Designing an antibody Fv against a bacterial response regulator

The target is a bacterial response regulator, possibly a single domain of it: MARILVIDDENGVRSMLTRLLTHHGHSVRSEPNGKHISEVMEEFAPDLVITDIIMPETDGLETINRLREEYPQVRIIAISGGGLQVSMDHLPMARMLGAELTLSKPIDNEKLLQAVEIVTSD

The starting Fv, numbered sequentially along each chain, is: VH: DVQLVESGGGLVQPGGSRKLSCSASGFPFAFADMHWVRQAPEKGLEWVAYIDQDEDTKYYADTVKGRFTISRDDPKNTLFLQMTSLRSEDTAMYYCVRDLESIRTPNYDFWGQGTTLTVSS VL: DIVMTQATSSVPVTPGESVSISCRSSKSLLNSYGFDLGYWFLQRPGQSPQLLIYRGSNRFSGVPDRFSGSGSGTAFTLTISRLEAEDVGVYYCMQRITGPATFGAGTKLELK

A model of the two together, with the target as the first chain:
């Protein structure tokens, strides 16, 4: 059981992740971007943040950097919605900034659950 | 404990084929990028191939393009290098190398012990 | 393709001395977030390579503090202060700014 914050600009992704993770016994809050991250972190106090790094209104990599600096105990999984125009260095950069594991869209449910188990078991 | 164990080397004739395997344990293989690196006898390290965690991106050294194929079987924690049209200059120790680096729990670039391929008549 | 150049192939050394090994890359290894993606490895005789320095200047866990990495962009230096006999072997620089990694040709340290 973990407290999980999901950040993704796509409503369908947020809904799917919320249902999946809640079904597996987690407490989930979702946000469409990182604009209000400090308020959300203080209100919800998540153990794990799952964040999309390609978002129109905020830099997801900057969100990771900020989380790493301000909330060093929170675990981070980064997701990339890759397309042919997306930079190929975003997922490795997310790991360097503080994401423990990364995933590509479209999200494989079993791989996501495995990632959550890995980062929350410690 | 992290382990990378290469196998499948040995003696092969020029023009032949061989498939190398690398068995991984002690880390979440499905989330790691992987490389093959080789070292000819008495020579330096030569990067050979790369595969990302999603098998979306594969890169090859110019010296092996069209002849070598990197692949992975994540349920079996195994990396592969399929080699065809082998030449004497492919004779080397072949290493499997993990490329999973993060700031919170810095993973090491782990190298296996290597497996030797000898291409000779 | 990024070429990594180690101009010196061999350096005879004596324990206790300081030695520096240079590496140049054909393009900057500085990424868009300010990280230098250059690495140093040591291969001792009969062993697999081992990581010494990552991202230009960071000493890998368990590596003695006599090893240091410096430099940025296209020029990198590995310095070994007060060299010990166990430090002999071949030193390789590597870049990881692209998915395909590339290595320098190596610099061999050997006892005089």
């Amino acid at each position: 059981m973990a407290r999980i914050l999901v950040i993704d600009d796509e409503n369908g992704v947020r809904s799917m992740l919320t249902r999946l993770l809640t079904h597996h016994g987690h407490s989930v809050r979702s946000e469409p971007n990182g604009k209000h991250i400090s308020e959300v972190m203080e209100e919800f106090a998540p153990d794990l943040v799952i964040t999309d790094i390609i978002m129109p209104e905020t830099d997801g990599l900057e969100t990771i950097n900020r989380l790493r600096e301000e909330y060093p105990q929170v675990r981070i999984i980064a997701i990339s919605g890759g397309g042919l125009q997306v930079s190929m260095d975003h997922l490795p950069m997310a790991r360097m900034l503080g994401a423990e594991l990364t995933l590509s869209k479209p999200i494989d449910n079993e791989k996501l659950l495995q990632a959550v188990e890995i980062v929350t078991s410690d | 404990d992290v382990q990378l164990v290469e196998s499948g080397g040995g003696l092969v004739q020029p023009g032949g084929s061989r498939k190398l395997s690398c068995s991984a344990s002690g880390f979440p293989f499905a989330f790691a990028d992987m490389h093959w690196v080789r070292q000819a006898p008495e020579k330096g390290l030569e990067w050979v191939a790369y595969i990302d965690q999603d098998e979306d991106t594969k890169y090859y050294a110019d010296t092996v393009k069209g002849r070598f194929t990197i692949s992975r079987d994540d349920p079996k924690n195994t990396l592969f290098l399929q080699m065809t049209s082998l030449r004497s200059e492919d004779t080397a120790m072949y290493y499997c190398v993990r490329d999973l680096e993060s700031i919170r729990t810095p993973n090491y670039d782990f190298w296996g012990q290597g497996t030797t391929l000898t291409v000779s008549s | 393709d990024i070429v990594m150049t180690q101009a010196t192939s061999s350096v005879p050394v004596t324990p206790g001395e300081s030695v520096s090994i240079s590496c140049r890359s054909s393009k900057s290894l500085l990424n868009s977030y300010g990280f230098d993606l250059g690495y140093w490895f040591l291969q001792r005789p009969g062993q697999s390579p081992q990581l010494l320095i990552y991202r230009g200047s960071n000493r890998f866990s368990g590596v003695p503090d006599r090893f240091s990495g410096s430099g940025s962009g296209t020029a990198f230096t590995l310095t070994i202060s007060r060299l010990e006999a166990e430090d002999v072997g071949v030193y390789y620089c590597m870049q990881r700014i692209t998915g395909p990694a590339t290595f320098g040709a190596g610099t061999k340290l050997e006892l005089k």

All structures and binding effects here come from computer modelling, not from measurement.

The first mutant, heavy I103L, leaves predicted affinity about the same and is not kept. In CDR-H3, leucine rests against target R68 and G98 just as isoleucine does, and adds a hydrogen bond between its backbone and that of target R95. The two side chains are similar in size and hydrophobicity, and the extra bond brings no evident gain.

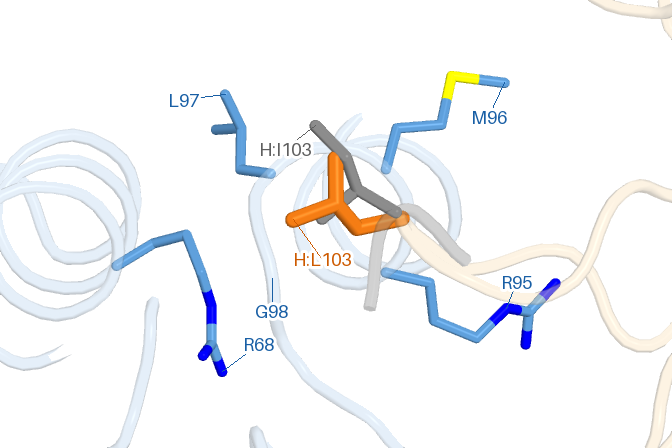
Heavy I103L is shown with target R68, R95 and G98, with the old side chain gray, the new one orange and the target's residues blue. In every panel, a dashed line is a polar contact in that particular model; a bond that most other predictions lack is treated as absent in the text.

With heavy I103R, predicted affinity is higher, and this mutant becomes the baseline. Arginine keeps the contacts with target R68 and G98, makes the same backbone bond as leucine, and also reaches L97. Elsewhere, heavy Q53 gains a hydrogen bond to target K111 and heavy D99 a salt bridge with target R95. The longer reach and these new polar links may explain the gain, even with another arginine alongside.

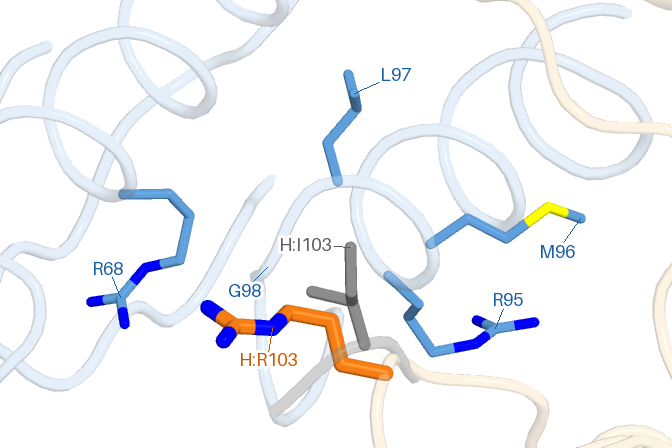
Heavy I103R is shown with target R68, R95, L97 and G98.

Heavy E101Q is computed to be unfavorable. The CDR-H3 glutamate lies against target M96 and makes a backbone hydrogen bond to R95. Glutamine touches both residues but lacks that bond, and the heavy Q53–target K111 and heavy D99–target R95 links disappear. A negative charge near R95 may help hold this loop in position.

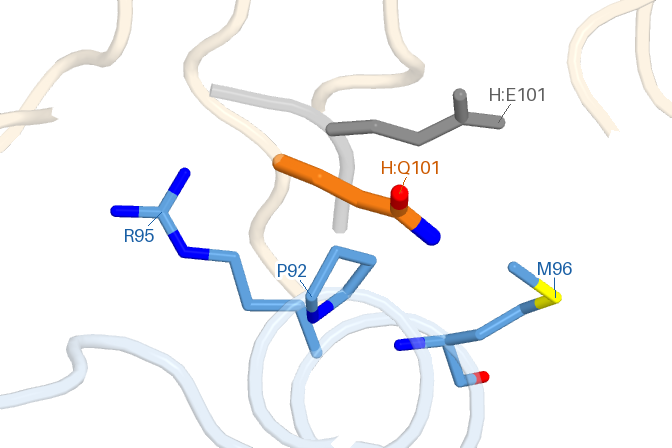
Heavy E101Q is shown with target P92, R95 and M96.

Heavy F31D+Q53L+D54S+E101W comes out far behind in the prediction, with no reliable binding arrangement. In the baseline, heavy F31 of CDR-H1 sits among target L101, L103, K111, Q114, A115 and I118, a largely hydrophobic patch that should suit aspartate poorly. In CDR-H2, Q53 hydrogen bonds to target T102 and K111, while D54 bonds to target S104 and pairs with K111. Leucine cannot make side-chain hydrogen bonds, serine has no charge, and tryptophan removes the acid at heavy 101, so the cause could lie with any of the edits.

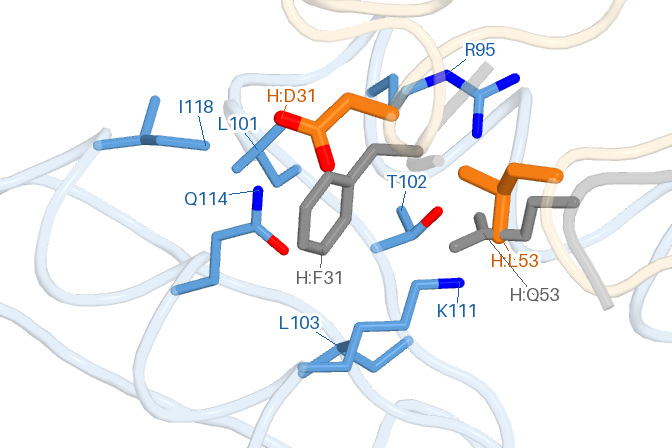
Heavy F31D and Q53L, laid onto the baseline pose, are shown with target L101, T102, L103, K111 and I118.

Heavy R104E is computed to be roughly neutral and is set aside. This CDR-H3 arginine sits near the like charge of target R75. Glutamate removes that pairing but finds no lasting partner, and new CDR-H2 contacts with target S87 and S104 do not shift the outcome.

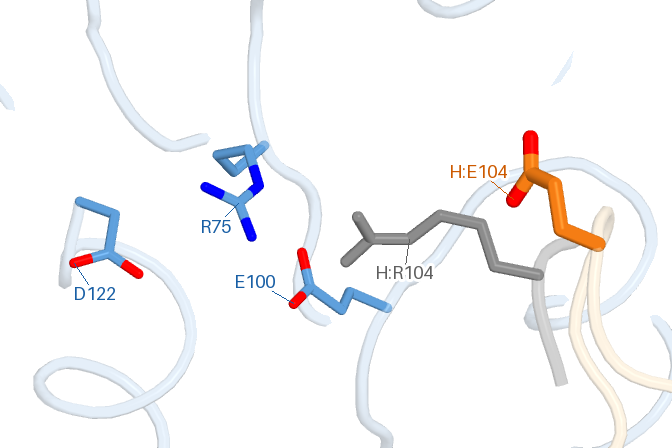
Heavy R104E is shown with target R75, E100 and D122.

Heavy F31Y+D54Q+R103Y with light G99W is expected to hurt badly, and the complex cannot be modelled with confidence. The edits add a hydroxyl at the hydrophobic patch, neutralize the acid paired with target K111, and replace the arginine lying along target R68, L97 and G98. They also put a bulky ring in CDR-L3 where glycine only grazes target M88. Crowding and lost charge are both plausible causes.

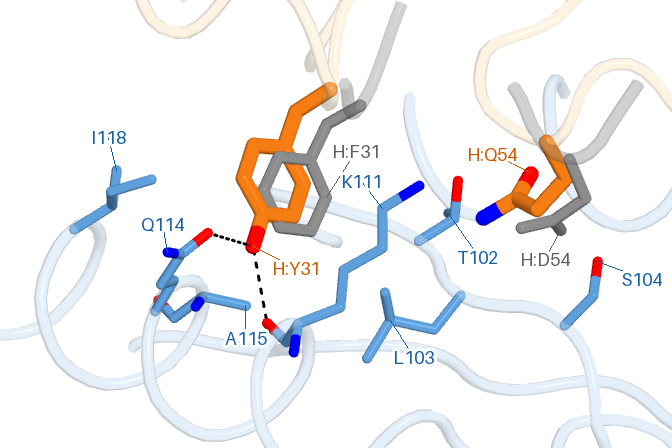
Heavy F31Y and D54Q are shown with target L103, S104, K111, A115 and I118.

For heavy Q53N+R104H with light N31M+Y33L, predicted affinity is much lower, again without a dependable pose. Asparagine may be too short for the bonds heavy Q53 makes to target T102 and K111. In CDR-L1, leucine replaces a ring that covers target L61, M93 and L97. Heavy R104, near target R75, and light N31, brushing target M93, seem to have less to lose, but the effects cannot be separated.

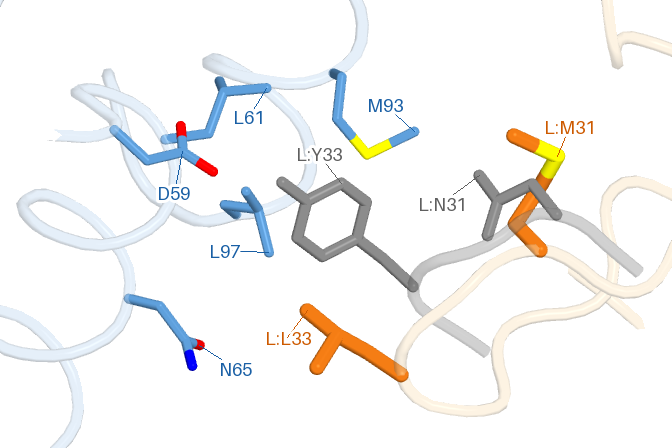
Light Y33L and N31M, laid onto the baseline pose, are shown with target L61, M93 and L97.

Heavy E101Y is computed to be strongly unfavorable. Tyrosine touches target P92, R95 and M96, yet loses the same three polar links that glutamine did, and heavy Y50 leaves target M88. Both replacements remove the negative charge, and the ring's bulk may account for the larger penalty.

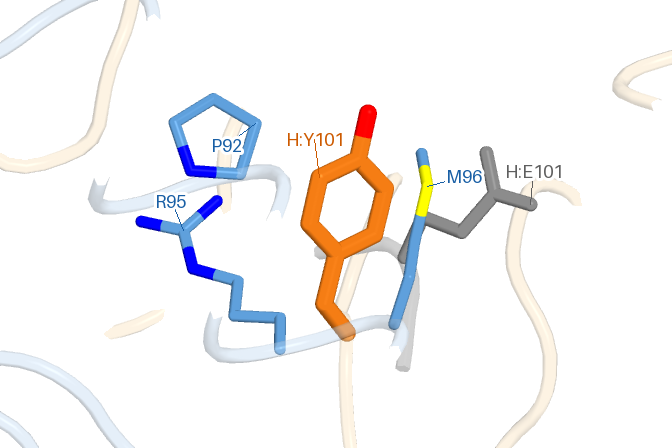
Heavy E101Y is shown with target P92, R95 and M96.

Heavy D56N makes little difference to predicted affinity and is not adopted. The CDR-H2 aspartate has no persistent target contact, and asparagine only skims target S104 and K105. Contacts appear elsewhere with target S87 and M88, but this position seems peripheral.

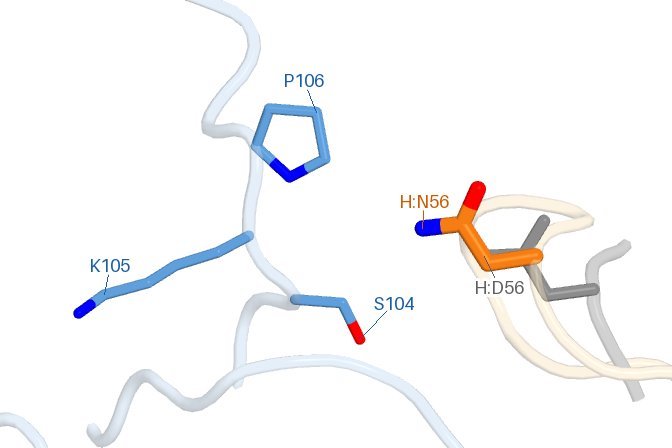
Heavy D56N is shown with target S104, K105 and P106.

Light N31V comes out level in the prediction, so the baseline stands. Valine meets target M93 more fully than asparagine, as suits a nonpolar side chain, and light Y33 picks up target E62 and N65. Meanwhile heavy Q53 loses its bond to target K111, and heavy E101 and S102 lose their links to target R95. The gains and losses may cancel.

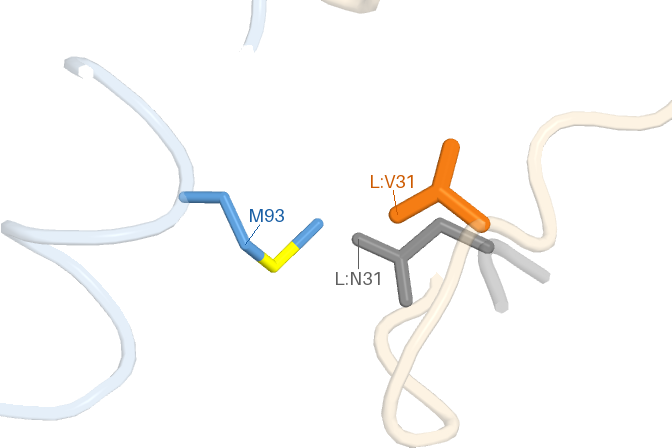
Light N31V is shown with target M93.

Heavy F31L lowers predicted affinity sharply, leaving no trustworthy model of the complex. This single edit isolates the ring that nestles among target L101, L103, A115 and I118 and against K111 and Q114. Leucine is also hydrophobic, so the site probably needs the size and flat shape of phenylalanine as well.

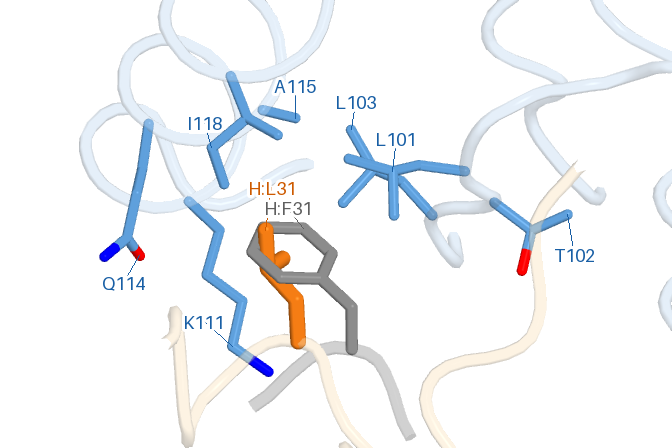
Heavy F31L is shown with target L101, L103, K111, Q114, A115 and I118.

Heavy Y50R+L100G+S102T with light Y33R is expected to hurt. Arginine at heavy 50 gives up the tyrosine's contact with target M88, and glycine at 100 drops a faint touch on target R95. Threonine at 102 stays against R95 and adds target E100. Light R33 forms a salt bridge with target D59 and keeps L61 and M93, but loses L97. Heavy Q53 and D54 also let go of target K111, so the new salt bridge apparently cannot offset the combined losses.

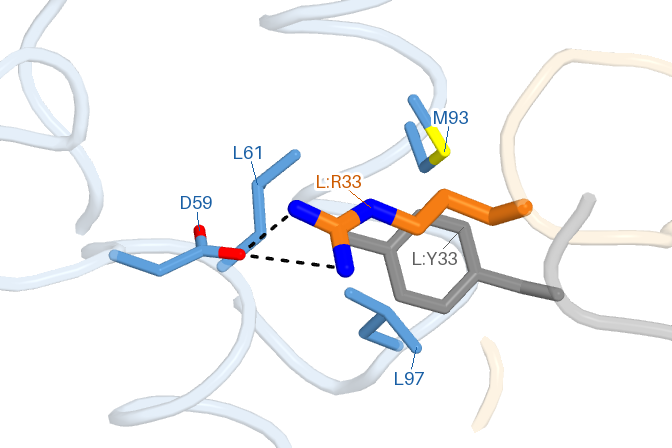
Light Y33R is shown with target D59, L61, M93 and L97.

Predicted affinity barely moves with heavy S102Y, which is not carried forward. Serine lies against target R95, whereas the larger tyrosine reaches target E100, L101 and I118. Heavy R103 gains a salt bridge with target E100 and a bond to the I118 backbone, but comes close to R75. The polar links lost with heavy E101Q are lost here too, suggesting that other contacts can make up for them.

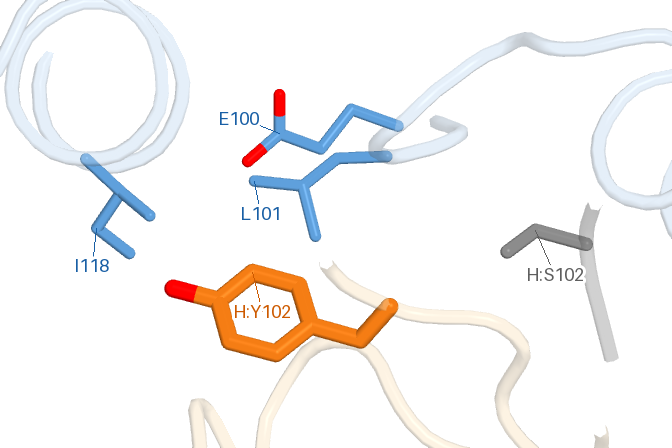
Heavy S102Y is shown with target E100, L101 and I118, with the old binder laid onto the new pose.

Heavy L100G+S102T+R104E with light I97F comes out ahead in the prediction and becomes the baseline. Heavy E104 now forms a salt bridge with target R68, replacing the like-charge pairing with R75. Heavy T102 stays against target R95, while heavy G100 and light F97 make no lasting target contact. Heavy Y50 and T57 gain contacts with target S87, though some with target L97 and G98 are lost. R104E alone was neutral, and L100G+S102T appeared in a mutant that fell behind, so the credit goes to the combination. Glycine may let CDR-H3 settle where the glutamate can reach R68.

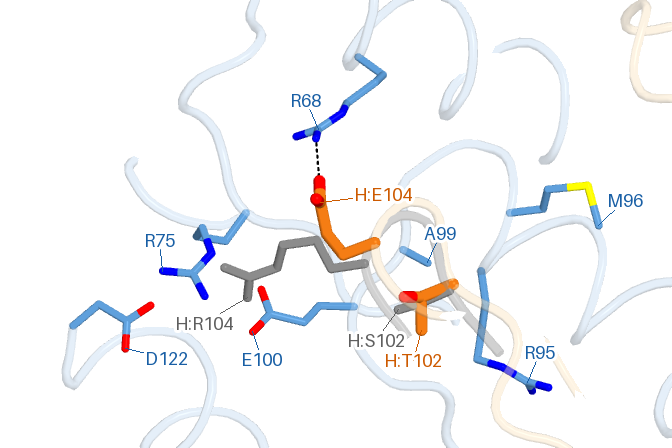
Heavy S102T and R104E are shown with target R68, R75, R95 and E100.

Heavy Y50F+Q53D with light Y33F+G99K is computed to be highly unfavorable. Without its hydroxyl, heavy F50 keeps target M88 but loses the bond to the S87 backbone. Heavy D53 forms a salt bridge with target K111 but gives up the hydrogen bonds to T102. Light F33 loses target N65, and light K99 touches target M88 while losing glycine's backbone bond to D89. The lost hydrogen bonds may together outweigh the new charge pairing.

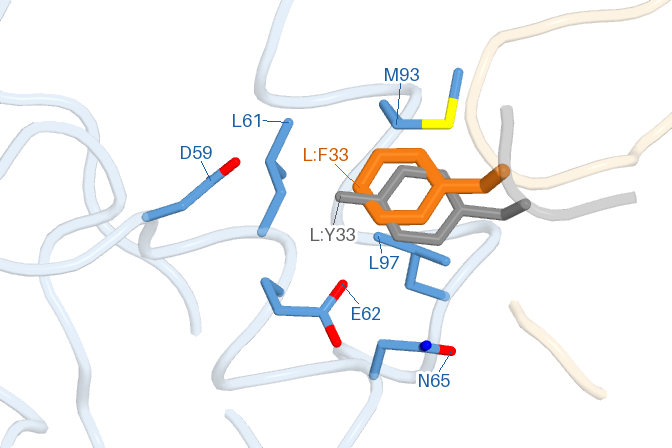
Light Y33F is shown with target L61, N65, M93 and L97.

With heavy F31G+Y50M and light F35I+L37I, predicted affinity is far lower and the binding geometry is uncertain. Glycine removes the ring from the hydrophobic patch, which may be enough given the F31L result. Methionine also cannot make heavy Y50's hydroxyl bond to target S87, and the isoleucines reshape the CDR-L1 surface that meets target M96.

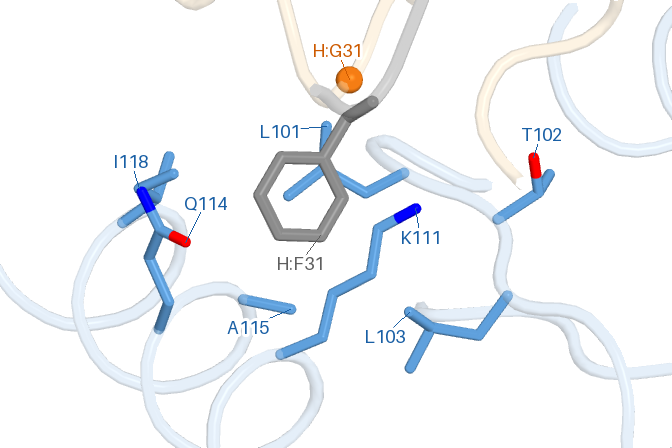
Heavy F31G, laid onto the baseline pose, is shown with target L101, L103, A115 and I118.

Heavy Y59W+T102I+R103N with light Y33F is expected to hurt considerably. Heavy W59 keeps target L84 but loses M88. Heavy I102 leaves target R95 for glancing contacts with E100 and L101, and the shorter N103 meets target E100 instead of R68, R95 and L97. Heavy D99 also releases target R95, although heavy D33 pairs with it. Light F33 keeps the tyrosine's contacts and adds target E62, so the loosened CDR-H3 is the likelier cause.

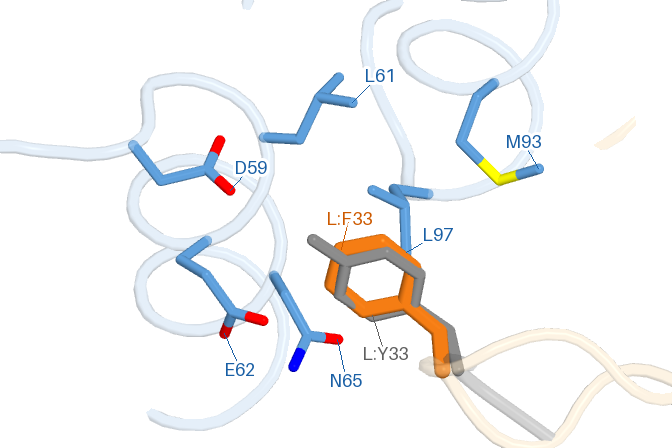
Light Y33F is shown with target L61, E62, N65, M93 and L97.

The best design carries heavy L100G+S102T+I103R+R104E and light I97F. It comes out far ahead of the start in the prediction, with a confidently modelled interface.

Its sequence is: VH: DVQLVESGGGLVQPGGSRKLSCSASGFPFAFADMHWVRQAPEKGLEWVAYIDQDEDTKYYADTVKGRFTISRDDPKNTLFLQMTSLRSEDTAMYYCVRDGETRETPNYDFWGQGTTLTVSS VL: DIVMTQATSSVPVTPGESVSISCRSSKSLLNSYGFDLGYWFLQRPGQSPQLLIYRGSNRFSGVPDRFSGSGSGTAFTLTISRLEAEDVGVYYCMQRFTGPATFGAGTKLELK

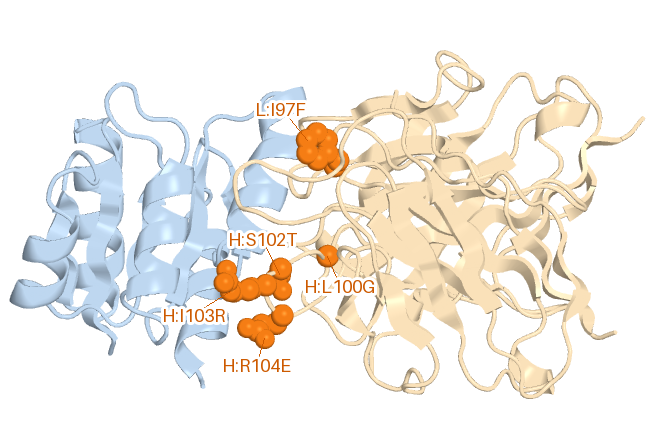
The final complex is shown with the target pale blue, the binder pale orange and the side chains that differ from the start as orange spheres.

For this target, the predictions favor phenylalanine at heavy 31, filling the patch formed by target L101, L103, A115 and I118. They favor a CDR-H3 that grips target R95 through heavy D99, E101 and the backbone of 103. Glutamate is preferred at 101 and arginine at 103, while an acid at 104 can pair with target R68 in the right combination.

The remaining preferences rest on modelled contacts and combined edits. Heavy Q53 and D54 supply hydrogen bonds and negative charge for target T102 and K111. Tyrosines at heavy 50 and 59 cover target L84, S87 and M88, and light G99 bonds through its backbone to target D89. Aromatic or hydrophobic side chains at light 33, 35 and 37 cover target L61, M93, M96 and L97. Heavy 56 and 102 and light 31 tolerate some change. The predictions argue against shrinking heavy F31, neutralizing or enlarging heavy E101, and trading several established contacts for a new salt bridge.